# Fitting an antibody to an arginine and aromatic site on interleukin 17D

This site on interleukin 17D poses a mixed chemical problem. Positively charged arginines lie among tyrosines, prolines and other hydrophobic residues, spread over strands and loops. A binder has to accommodate the charges while covering the greasy surface beside them.

The target sequence is: LGPREQARNASCPAGGRPADRRFRPPTNLRSVSPWAYRISYDPARFPRYLPEAYCLCRGCLTGLFGEEDFHFRSTPVYMPAVILRRTSACAGGRSVYMEDYVTIPVGCTCVPEQEKDADSINSSIDKQGAKLLLGPNNKPSSP

The starting binder is an antibody Fv: VH: EVQLVESGGGLVQPGGSLRLSCAASGFTFSDYDMTWVRQAPGKGLEWVSVIQDDGITYYADSVKGRFTISRHNSKNTLFLQMNSLRAEDTAVYYCARDEGPKGLAVWGQGTTVTVSS VL: DIQMTQSPSSLSASVGDRVTITCRASQSIIVMLNWYQQKPGKAPKLLIFAASNLLTGAPSRFSGSGSGTDFTLTISSLQPEDFATYYCQQFDVYGRATFGQGTKLEIK

Co-folded model of the target and the binder:
């Protein structure tokens, strides 16, 4: 797929009930940070097609009934890879390829949502409002 | 209008040779990979070969060593040279423009190859 | 060698029925699968690419789903013009391909 084309109907499977134990969906949909795939296509790259993961949810499905919990964030996991990339140079009527080091998203993981930086709270003038809401969740952070 | 028109089919004896052509128009031919797909009478589709825009080729195992795909970009023509033909090569042969991750979106009407005594 | 097996080989259904055709790969192909429709005497037509993307201009009653080894093509409300044979086709990272054996859909 080109960069502007995306899989249709891929959406966060939140608001769901826990999966029935007798039915096991594939790993990418069983995750609390579920992901789907798109196909990266580059005719100047060998290999030309690479599946790339993207996260289906912004938060994680860690709520009591499988709902999206925004105290957590779904985040891509990357794999380093070496590919060959075609250059403009030619030798003997053939294109010259060079190694290129890329990272490929292969799935998503769930991380805690990080609270805002507390620098503005420790500044002189703006302390009173910001002190009450420092955490990414419901709690002020301790320095 | 994007068009692909195959030609060169016919009746040929086992062990013989035949060269198929596919004339392309309505698009920049050199920008696209091109693919041959065949279909034996009453049977399903079988991928045969692809030639990529940079000339790299791949073949189905059933035709490796016997078939050669090639292209002449300045004449907007794709070719399939078929040697050592066998009865099981009897099929309608389609050329198709390969759209990468979008698959084979443009097809010709096909040309019939019959390998028979 | 990746083998693609379609089920069923043929089926009959009535106009308005919901029809599901399945395709199974012998090993994971992630989402690298396309669906084609072929009417008698005609070249195949692409319907679905990359498992679930409907080609622009294809009727919205067609949809595709699946990842890994198991894929489905669904026709939500069968129309008379949907009488055809349907093929799945995997492709690999190099651009080689394999078709399933086809599913013939007949309308009662």
């Amino acid at each position: 797929l080109g960069p502007r084309e995306q899989a249709r109907n891929a959406s966060c499977p939140a608001g769901g009930r826990p999966a029935d134990r007798r039915f096991r969906p594939p790993t990418n949909l069983r995750s609390v940070s579920p992901w789907a795939y798109r196909i990266s296509y580059d005719p100047a790259r060998f290999p030309r097609y690479l599946p790339e993961a993207y996260c289906l949810c912004r938060g994680c499905l860690t709520g009591l009934f499988g709902e999206e919990d925004f105290h957590f964030r779904s985040t891509p996991v990357y794999m380093p890879a070496v590919i060959l990339r075609r250059t403009s140079a030619c030798a003997g009527g053939r294109s010259v390829y060079m190694e290129d080091y890329v990272t490929i998203p292969v799935g998503c993981t769930c991380v805690p949502e990080q609270e805002k930086d507390a620098d503005s709270i420790n500044s002189s003038i703006d302390k009173q409002g910001a002190k009450l809401l420092l955490g990414p969740n419901n709690k002020p952070s301790s320095p | 209008e994007v068009q692909l028109v195959e030609s060169g089919g016919g009746l040929v004896q086992p062990g013989g040779s035949l060269r198929l052509s596919c004339a392309a128009s309505g698009f920049t031919f050199s920008d696209y990979d091109m693919t041959w797909v065949r279909q034996a009478p009453g049977k399903g589709l079988e991928w045969v070969s692809v030639i990529q825009d940079d000339g790299i080729t791949y073949y189905a195992d059933s035709v490796k060593g016997r078939f050669t795909i090639s292209r002449h970009n300045s004449k907007n023509t794709l070719f399939l040279q078929m040697n050592s033909l066998r009865a099981e090569d009897t099929a309608v042969y389609y050329c198709a423009r390969d759209e990468g991750p979008k698959g084979l979106a443009v097809w010709g009407q096909g040309t019939t190859v019959t390998v028979s005594s | 060698d990746i083998q693609m097996t379609q089920s069923p080989s043929s089926l009959s259904a009535s106009v308005g029925d919901r029809v599901t055709i399945t395709c199974r790969a012998s090993q994971s192909i992630i989402v690298m699968l396309n669906w084609y429709q072929q009417k008698p005497g005609k070249a195949p037509k692409l319907l679905i690419f990359a498992a679930s993307n409907l080609l622009t201009g294809a009727p919205s009653r067609f949809s595709g789903s699946g990842s890994g080894t198991d894929f489905t093509l669904t026709i939500s409300s069968l129309q008379p013009e949907d009488f055809a044979t349907y093929y799945c086709q995997q492709f690999d990272v190099y651009g080689r391909a394999t078709f399933g054996q086809g599913t013939k859909l007949e309308i009662k």

Residues are numbered sequentially along each chain, without an antibody numbering scheme. Nothing here is measured in a lab: every structure and every effect on binding is a computational prediction.

At the start, heavy-chain Asp33, Asp53 and Asp54 form salt bridges with target Arg48, and the latter two also pair with target Arg86. The light-chain loops cover target Tyr37, Ile39, Phe46, Pro47, Tyr49 and Pro51. Each variant carries two swaps and is compared with the template, meaning the best design so far.

## The light chain against the Tyr37 strand

The first variant combines light-chain Val31Ile and Tyr94Phe. Val31, in CDR-L1, rests against target Tyr37 and Ile39, while Tyr94, in CDR-L3, lies on target Phe46 and Pro47. The pair is predicted to boost binding and becomes the template. Ile31 keeps the valine's contacts and also reaches target Arg38, and Phe94 covers the same residues as before. An extra methylene may fill the space along the strand better, though the removal of the tyrosine hydroxyl could also contribute.

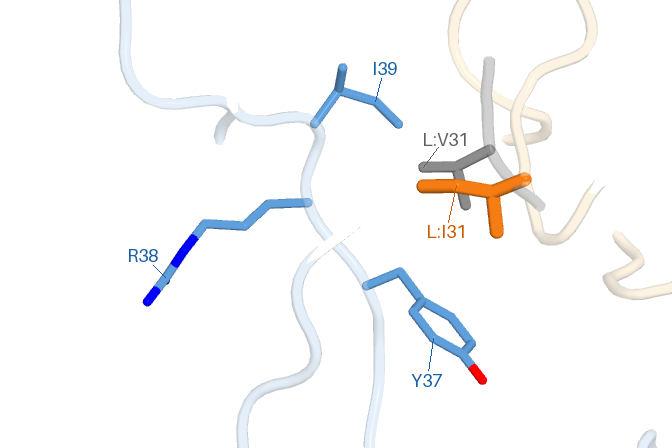
Light-chain Val31Ile beside target Tyr37, Arg38 and Ile39, with the old side chain in gray, the new one in orange and the target's residues in blue. Throughout, dashed lines are the polar contacts of just the one model drawn; the description keeps to bonds found in a majority of the models.

Next, heavy-chain Glu99Val changes a CDR-H3 residue with no lasting target contact, and light-chain Ile31Val shortens the side chain lying along target Tyr37, Arg38 and Ile39. This variant is predicted to diminish binding, so the template stays. Val99 makes no steady contact either, and Val31 no longer reaches Arg38. That fits a preference for isoleucine at 31, although an indirect cost of losing Glu99 remains possible.

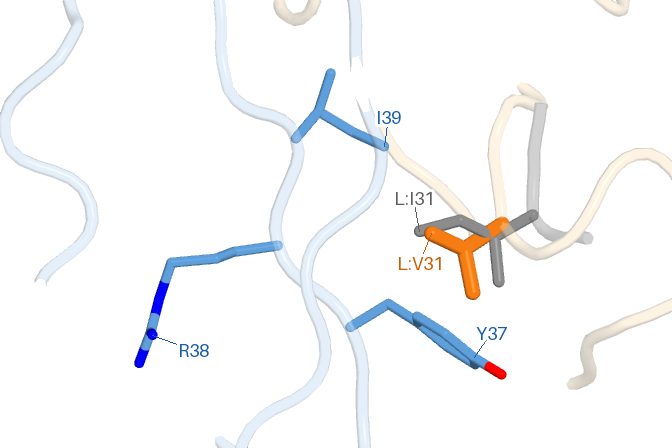
Light-chain Ile31Val with target Tyr37, Arg38 and Ile39.

Heavy-chain Asp54Leu replaces a CDR-H2 salt-bridge partner of target Arg48 and Arg86, and light-chain Ile31Tyr puts a ring where isoleucine meets the Tyr37 strand. Together they are predicted to diminish binding sharply and are dropped. The complex cannot be placed reliably, leaving no new contacts to read. Leucine cannot pair with arginine, and tyrosine may be too bulky for the strand, so either could be responsible.

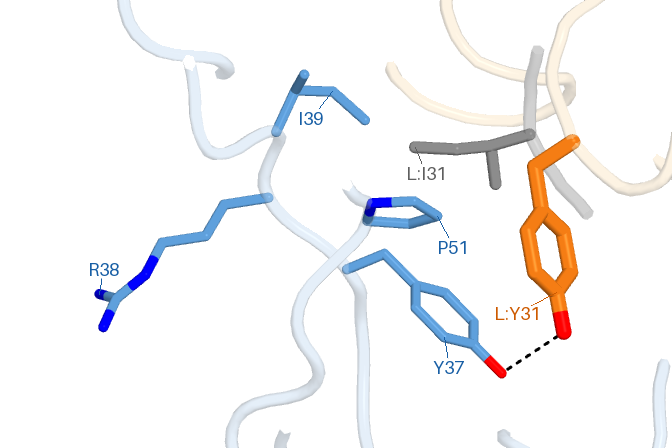
Light-chain Ile31Tyr with target Tyr37, Arg38, Ile39 and Pro51.

## Around Phe46 and Arg48

Heavy-chain Gln52 leans on target Arg48 and hydrogen-bonds to it, while light-chain Ser52 hydrogen-bonds to target Asn9. Swapping them, as heavy-chain Gln52His and light-chain Ser52Asn, is predicted to diminish binding, and neither is kept. His52 still touches Arg48 but without the hydrogen bond, and Asn52 only grazes target Arg8. Heavy-chain Asp54 gains a hydrogen bond to target Tyr97, which apparently does not make up for the lost polar contacts.

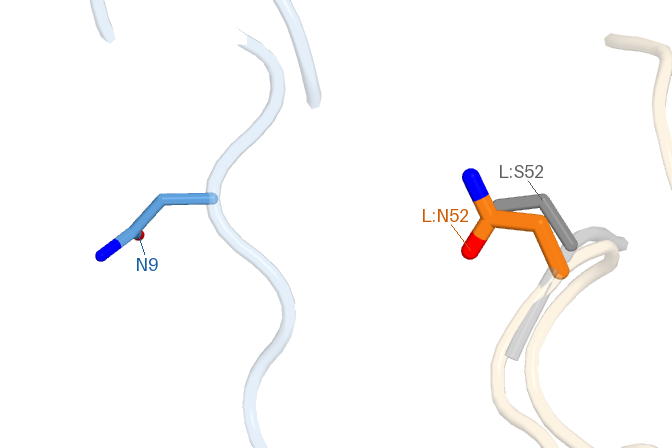
Light-chain Ser52Asn with target Asn9.

Another variant pairs heavy-chain Tyr58Arg, at a residue that just brushes target Phe46, with heavy-chain Glu99Ala, at one lacking a steady contact. The swaps are predicted to diminish binding and are set aside. Their own contacts hardly change, but the antibody shifts on the target. Heavy-chain Asp54 loses its salt bridge to target Arg48, light-chain Phe91 leaves target Tyr49, and light-chain Val93 loses its backbone hydrogen bond to Arg48. Both swaps make the binder more positive, which may be unwelcome near an arginine-rich site.

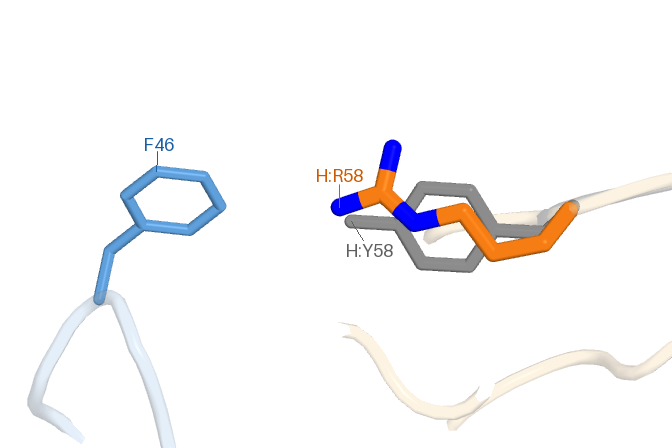
Heavy-chain Tyr58Arg with target Phe46.

Light-chain Ile31Phe changes the contact with target Tyr37, Arg38 and Ile39 again, this time alongside light-chain Val93Ser. Val93 sits against target Pro47 and Tyr49, and its backbone hydrogen-bonds to those of Arg48 and Tyr49. The variant is predicted to diminish binding severely and is discarded, with no trustworthy arrangement of the complex. Serine could in principle keep the backbone bonds but offers little hydrophobic surface. Both variants with a ring at 31 fare badly, suggesting limited room, though each carries a second substantial change.

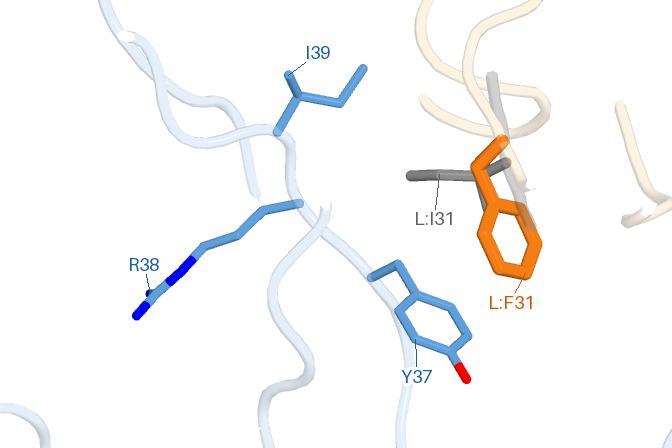
Light-chain Ile31Phe with target Tyr37, Arg38 and Ile39.

Heavy-chain Gln52Tyr replaces the glutamine bonded to target Arg48, and heavy-chain Asp98His alters a CDR-H3 residue in faint contact with target Tyr49. This combination is predicted to boost binding, and it takes over as the template. Tyr52 lies against both target Phe46 and Arg48, and His98 hydrogen-bonds to Tyr49. Nearby, heavy-chain Asp53 gains a salt bridge to target Arg86, while Asp54 gives up Arg48, settles against Arg86 and hydrogen-bonds to target Tyr97.

Tyrosine loses the glutamine's hydrogen bond, as histidine did, but its larger ring also reaches Phe46, which may compensate. The credit cannot be divided between Tyr52 and His98.

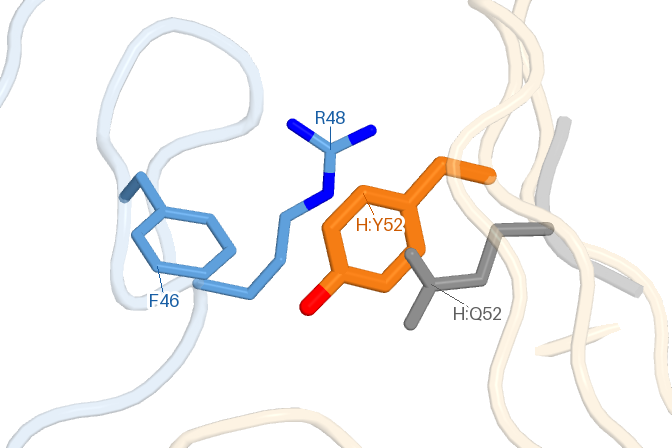
Heavy-chain Gln52Tyr with target Phe46 and Arg48.

## The Arg94 loop and its neighbours

Heavy-chain Ile56, in CDR-H2, touches target Tyr97, whereas light-chain Ala97 has no regular partner on the target. The variant with heavy-chain Ile56Trp and light-chain Ala97Met is predicted to boost binding, and both swaps enter the template. Trp56 spans target Phe46, Arg94 and Tyr97 and hydrogen-bonds to the backbone of Ser95, against which heavy-chain Asp54 now also rests. Met97 still makes no steady contact. Tryptophan is the likelier contributor, since its indole offers both a broad face and a hydrogen-bond donor.

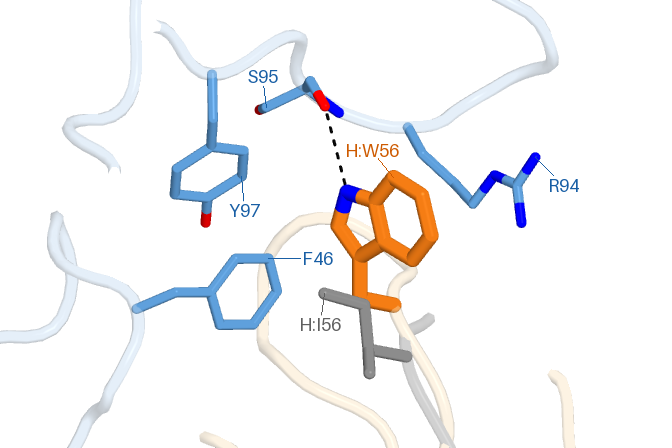
Heavy-chain Ile56Trp with target Phe46, Arg94, Ser95 and Tyr97.

Heavy-chain Asp33Ile takes away a CDR-H1 salt bridge to target Arg48, while light-chain Ile30Glu replaces a residue nestled against target Tyr37 and Pro51. The pair is predicted to diminish binding greatly and is not retained. No dependable binding position emerges. Each swap plausibly mismatches its surroundings, with a hydrocarbon facing a charge at 33 and a charge facing hydrophobic rings at 30.

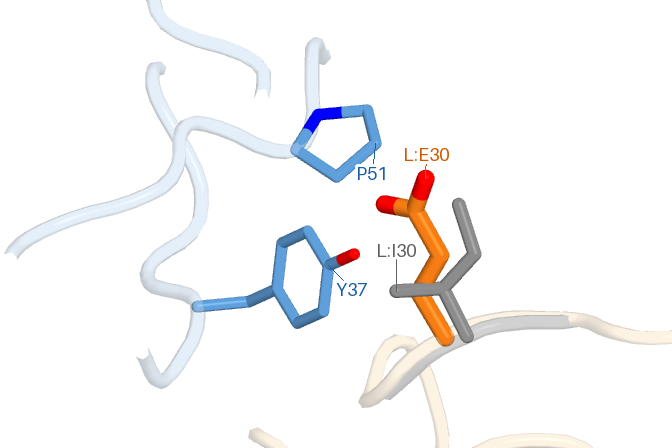
Light-chain Ile30Glu, laid onto the template's pose, with target Tyr37 and Pro51.

The following variant carries heavy-chain Trp56Leu and light-chain Phe94Ser. Trp56 engages target Phe46, Arg94, Ser95 and Tyr97, and Phe94 covers target Phe46 and Pro47. These swaps are predicted to diminish binding, leaving the template unchanged. Leu56 holds no steady contact, Ser94 keeps only Phe46, and heavy-chain Asp54 loses a hydrogen bond to Ser95. The smaller side chains probably leave too much of this surface uncovered.

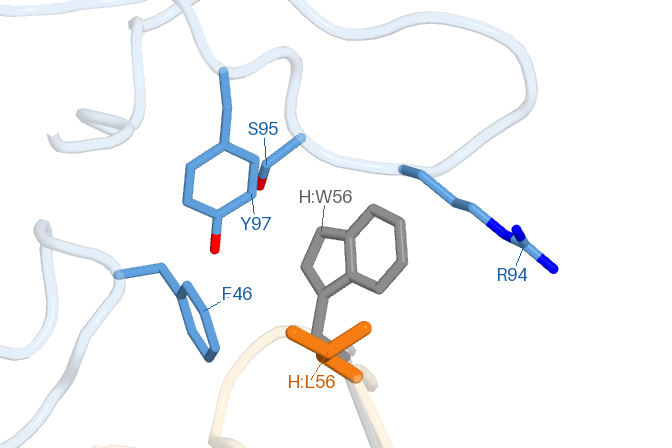
Heavy-chain Trp56Leu with target Phe46, Arg94, Ser95 and Tyr97.

Heavy-chain Tyr52Glu puts an acid in place of the ring on target Phe46 and Arg48. With it comes heavy-chain Gly55Met, at a glycine that skims target Gly93 and Arg94. The variant is predicted to diminish binding steeply and is rejected.

Glu52 does form a salt bridge with Arg48, and heavy-chain His98 gains packing against target Tyr49. However, Glu52 misses Phe46, Met55 finds no steady partner, heavy-chain Trp56 loses Phe46 and its bond to target Ser95, and heavy-chain Asp54 no longer rests on Ser95. Losing the ring, or the glycine's backbone freedom, may unsettle CDR-H2 by more than a new salt bridge can repay.

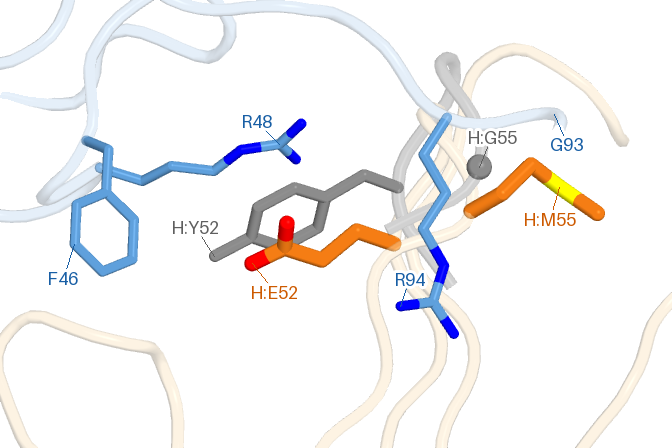
Heavy-chain Tyr52Glu and Gly55Met with target Phe46, Arg48, Gly93 and Arg94.

## The heavy-chain loops facing Arg48 and Tyr49

Heavy-chain Asp33 pairs with target Arg48, and the backbone of heavy-chain Gly100 hydrogen-bonds to target Tyr49. Changing both, with Asp33Ser and Gly100Leu, is predicted to diminish binding drastically, and the template stands. The complex has no credible placement. Both replacements of Asp33 remove the charge and accompany large losses, consistent with an important salt bridge, but a leucine at 100 could also crowd the close backbone approach to Tyr49.

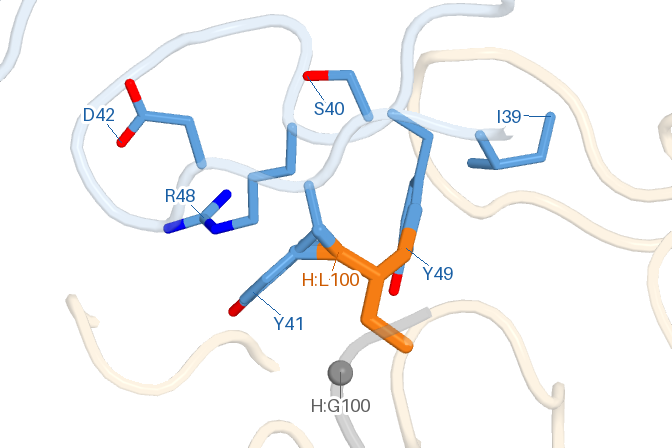
Heavy-chain Gly100Leu with target Ile39, Ser40, Tyr41, Asp42, Arg48 and Tyr49.

Heavy-chain Asp53Tyr replaces the acid bridging target Arg48 and Arg86, and light-chain Phe49Asp changes a framework residue with no stable target contact. This variant is predicted to diminish binding by a wide margin and is not adopted. Tyr53 touches both arginines and target Pro43, hydrogen-bonding to Arg86 and the Pro43 backbone. Heavy-chain Asp54 regains its salt bridge to Arg48 but loses its packing on Arg86 and its bond to target Ser95, while light-chain Ile31 slips off target Arg38. Neutral contacts may be a poor substitute for charge pairing here. Asp49, still without a target partner, could also disturb the neighbouring antibody loops.

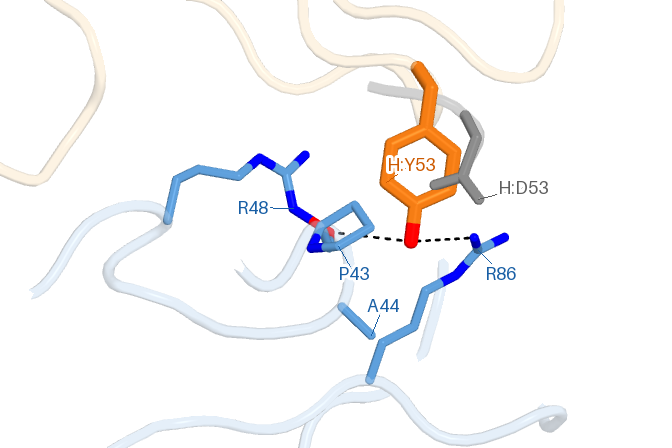
Heavy-chain Asp53Tyr with target Pro43, Ala44, Arg48 and Arg86.

Heavy-chain Tyr58Phe removes a hydroxyl from a residue in glancing contact with target Phe46, and heavy-chain Pro101Asp replaces a proline lying on target Ile39 and Tyr41. Binding is predicted to stay essentially unchanged, so the template is retained. Phe58 has no steady contact, Asp101 keeps only Ile39, and heavy-chain Asp54 gains a backbone hydrogen bond with target Ser95. These positions appear tolerant of the swaps, unless small gains and losses cancel.

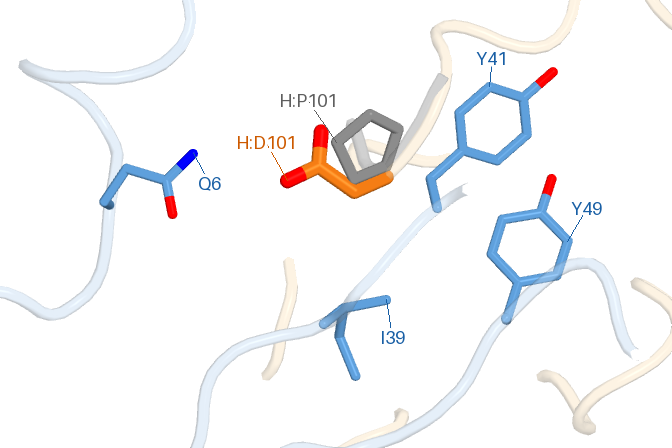
Heavy-chain Pro101Asp with target Gln6, Ile39, Tyr41 and Tyr49.

## CDR-H2 and nearby positions

Heavy-chain Trp56Leu again replaces the indole that meets target Phe46, Arg94, Ser95 and Tyr97, now with light-chain Phe49Tyr, at the framework position lacking a steady contact. The variant is predicted to diminish binding and is passed over. Leu56 touches only Phe46, and Tyr49 of the light chain gains no steady partner. Heavy-chain Asp54 loses its packing on Ser95, although light-chain Met32 picks up target Ile39. Leucine at 56 now accompanies a loss with two different companion swaps, strengthening the case for tryptophan.

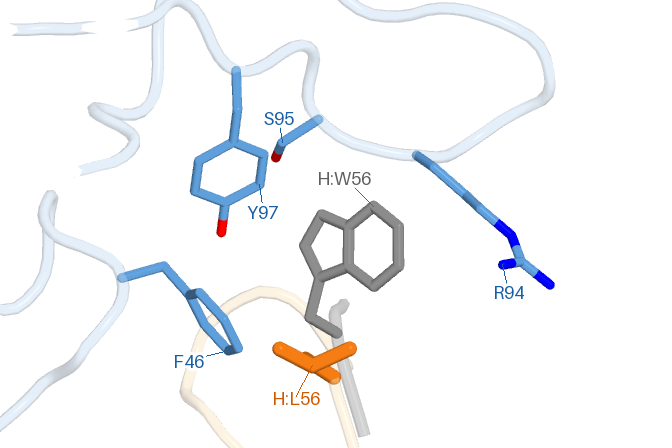
Heavy-chain Trp56Leu with target Phe46, Arg94, Ser95 and Tyr97.

Heavy-chain Tyr52Ile exchanges the ring on target Phe46 and Arg48 for a branched chain, and heavy-chain Gly100Lys adds a long, charged side chain where the backbone bonds to target Tyr49. The pair is predicted to diminish binding heavily and is not carried forward. The antibody's position is too uncertain to assign contacts. Like leucine, lysine may not fit at 100, and isoleucine may cover less than Tyr52 does, but the effects cannot be separated.

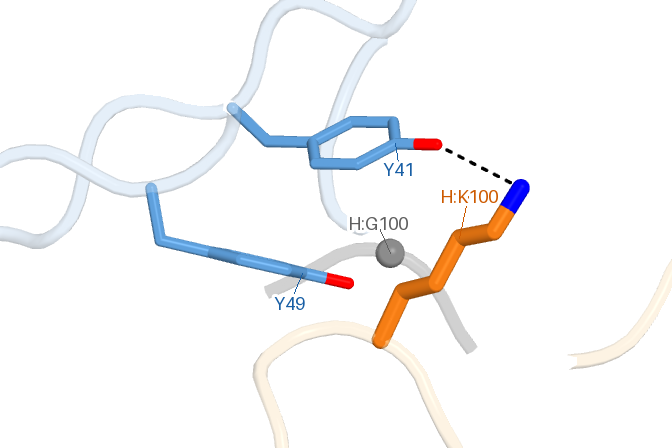
Heavy-chain Gly100Lys with target Tyr41 and Tyr49.

## The resulting interface

The best design overall carries heavy-chain Gln52Tyr, Ile56Trp and Asp98His, with light-chain Val31Ile, Tyr94Phe and Ala97Met. It is predicted to bind far better than the starting antibody, although its modelled interface is only moderately confident.

Its sequence is: VH: EVQLVESGGGLVQPGGSLRLSCAASGFTFSDYDMTWVRQAPGKGLEWVSVIYDDGWTYYADSVKGRFTISRHNSKNTLFLQMNSLRAEDTAVYYCARHEGPKGLAVWGQGTTVTVSS VL: DIQMTQSPSSLSASVGDRVTITCRASQSIIIMLNWYQQKPGKAPKLLIFAASNLLTGAPSRFSGSGSGTDFTLTISSLQPEDFATYYCQQFDVFGRMTFGQGTKLEIK

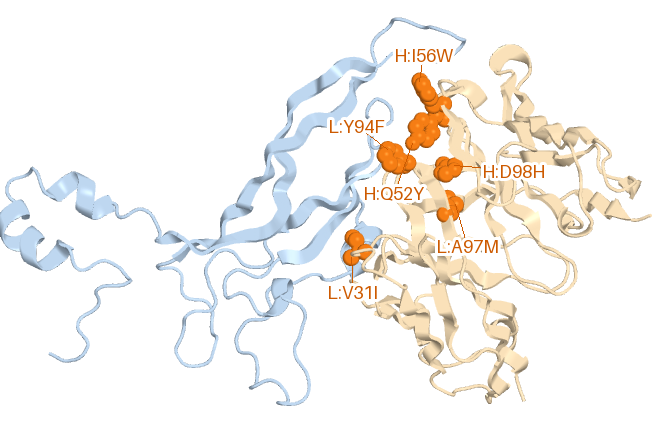
The whole final complex, with the target in pale blue, the binder in pale orange and the side chains that differ from the start as orange spheres.

## What this target wants from a binder

The predictions favor acids at heavy-chain 33, 53 and 54 to meet target Arg48 and Arg86. Beside them they favor large aromatics: heavy-chain Tyr52 across target Phe46 and Arg48, and Trp56 across target Phe46, Arg94 and Tyr97, with a hydrogen bond to Ser95. Target Tyr49 appears well served by hydrogen bonds from heavy-chain His98 and the backbone of Gly100.

On the light chain, they favor hydrophobic side chains of fitting size: Ile30 on target Tyr37 and Pro51, Ile31 along the Tyr37 strand, Val93 on target Pro47 and Tyr49, and Phe94 on target Phe46 and Pro47.

They argue against neutralizing the three aspartates, replacing heavy-chain Gly55 or Gly100 with a bulky residue, shrinking the aromatics, or putting a ring at light-chain 31 or a charge at light-chain 30. Removing heavy-chain Glu99 also accompanies predicted losses, despite its lack of steady contact. Because every swap comes with a partner, these preferences are firmest where different variants agree, as they do for heavy-chain Trp56 and light-chain Ile31.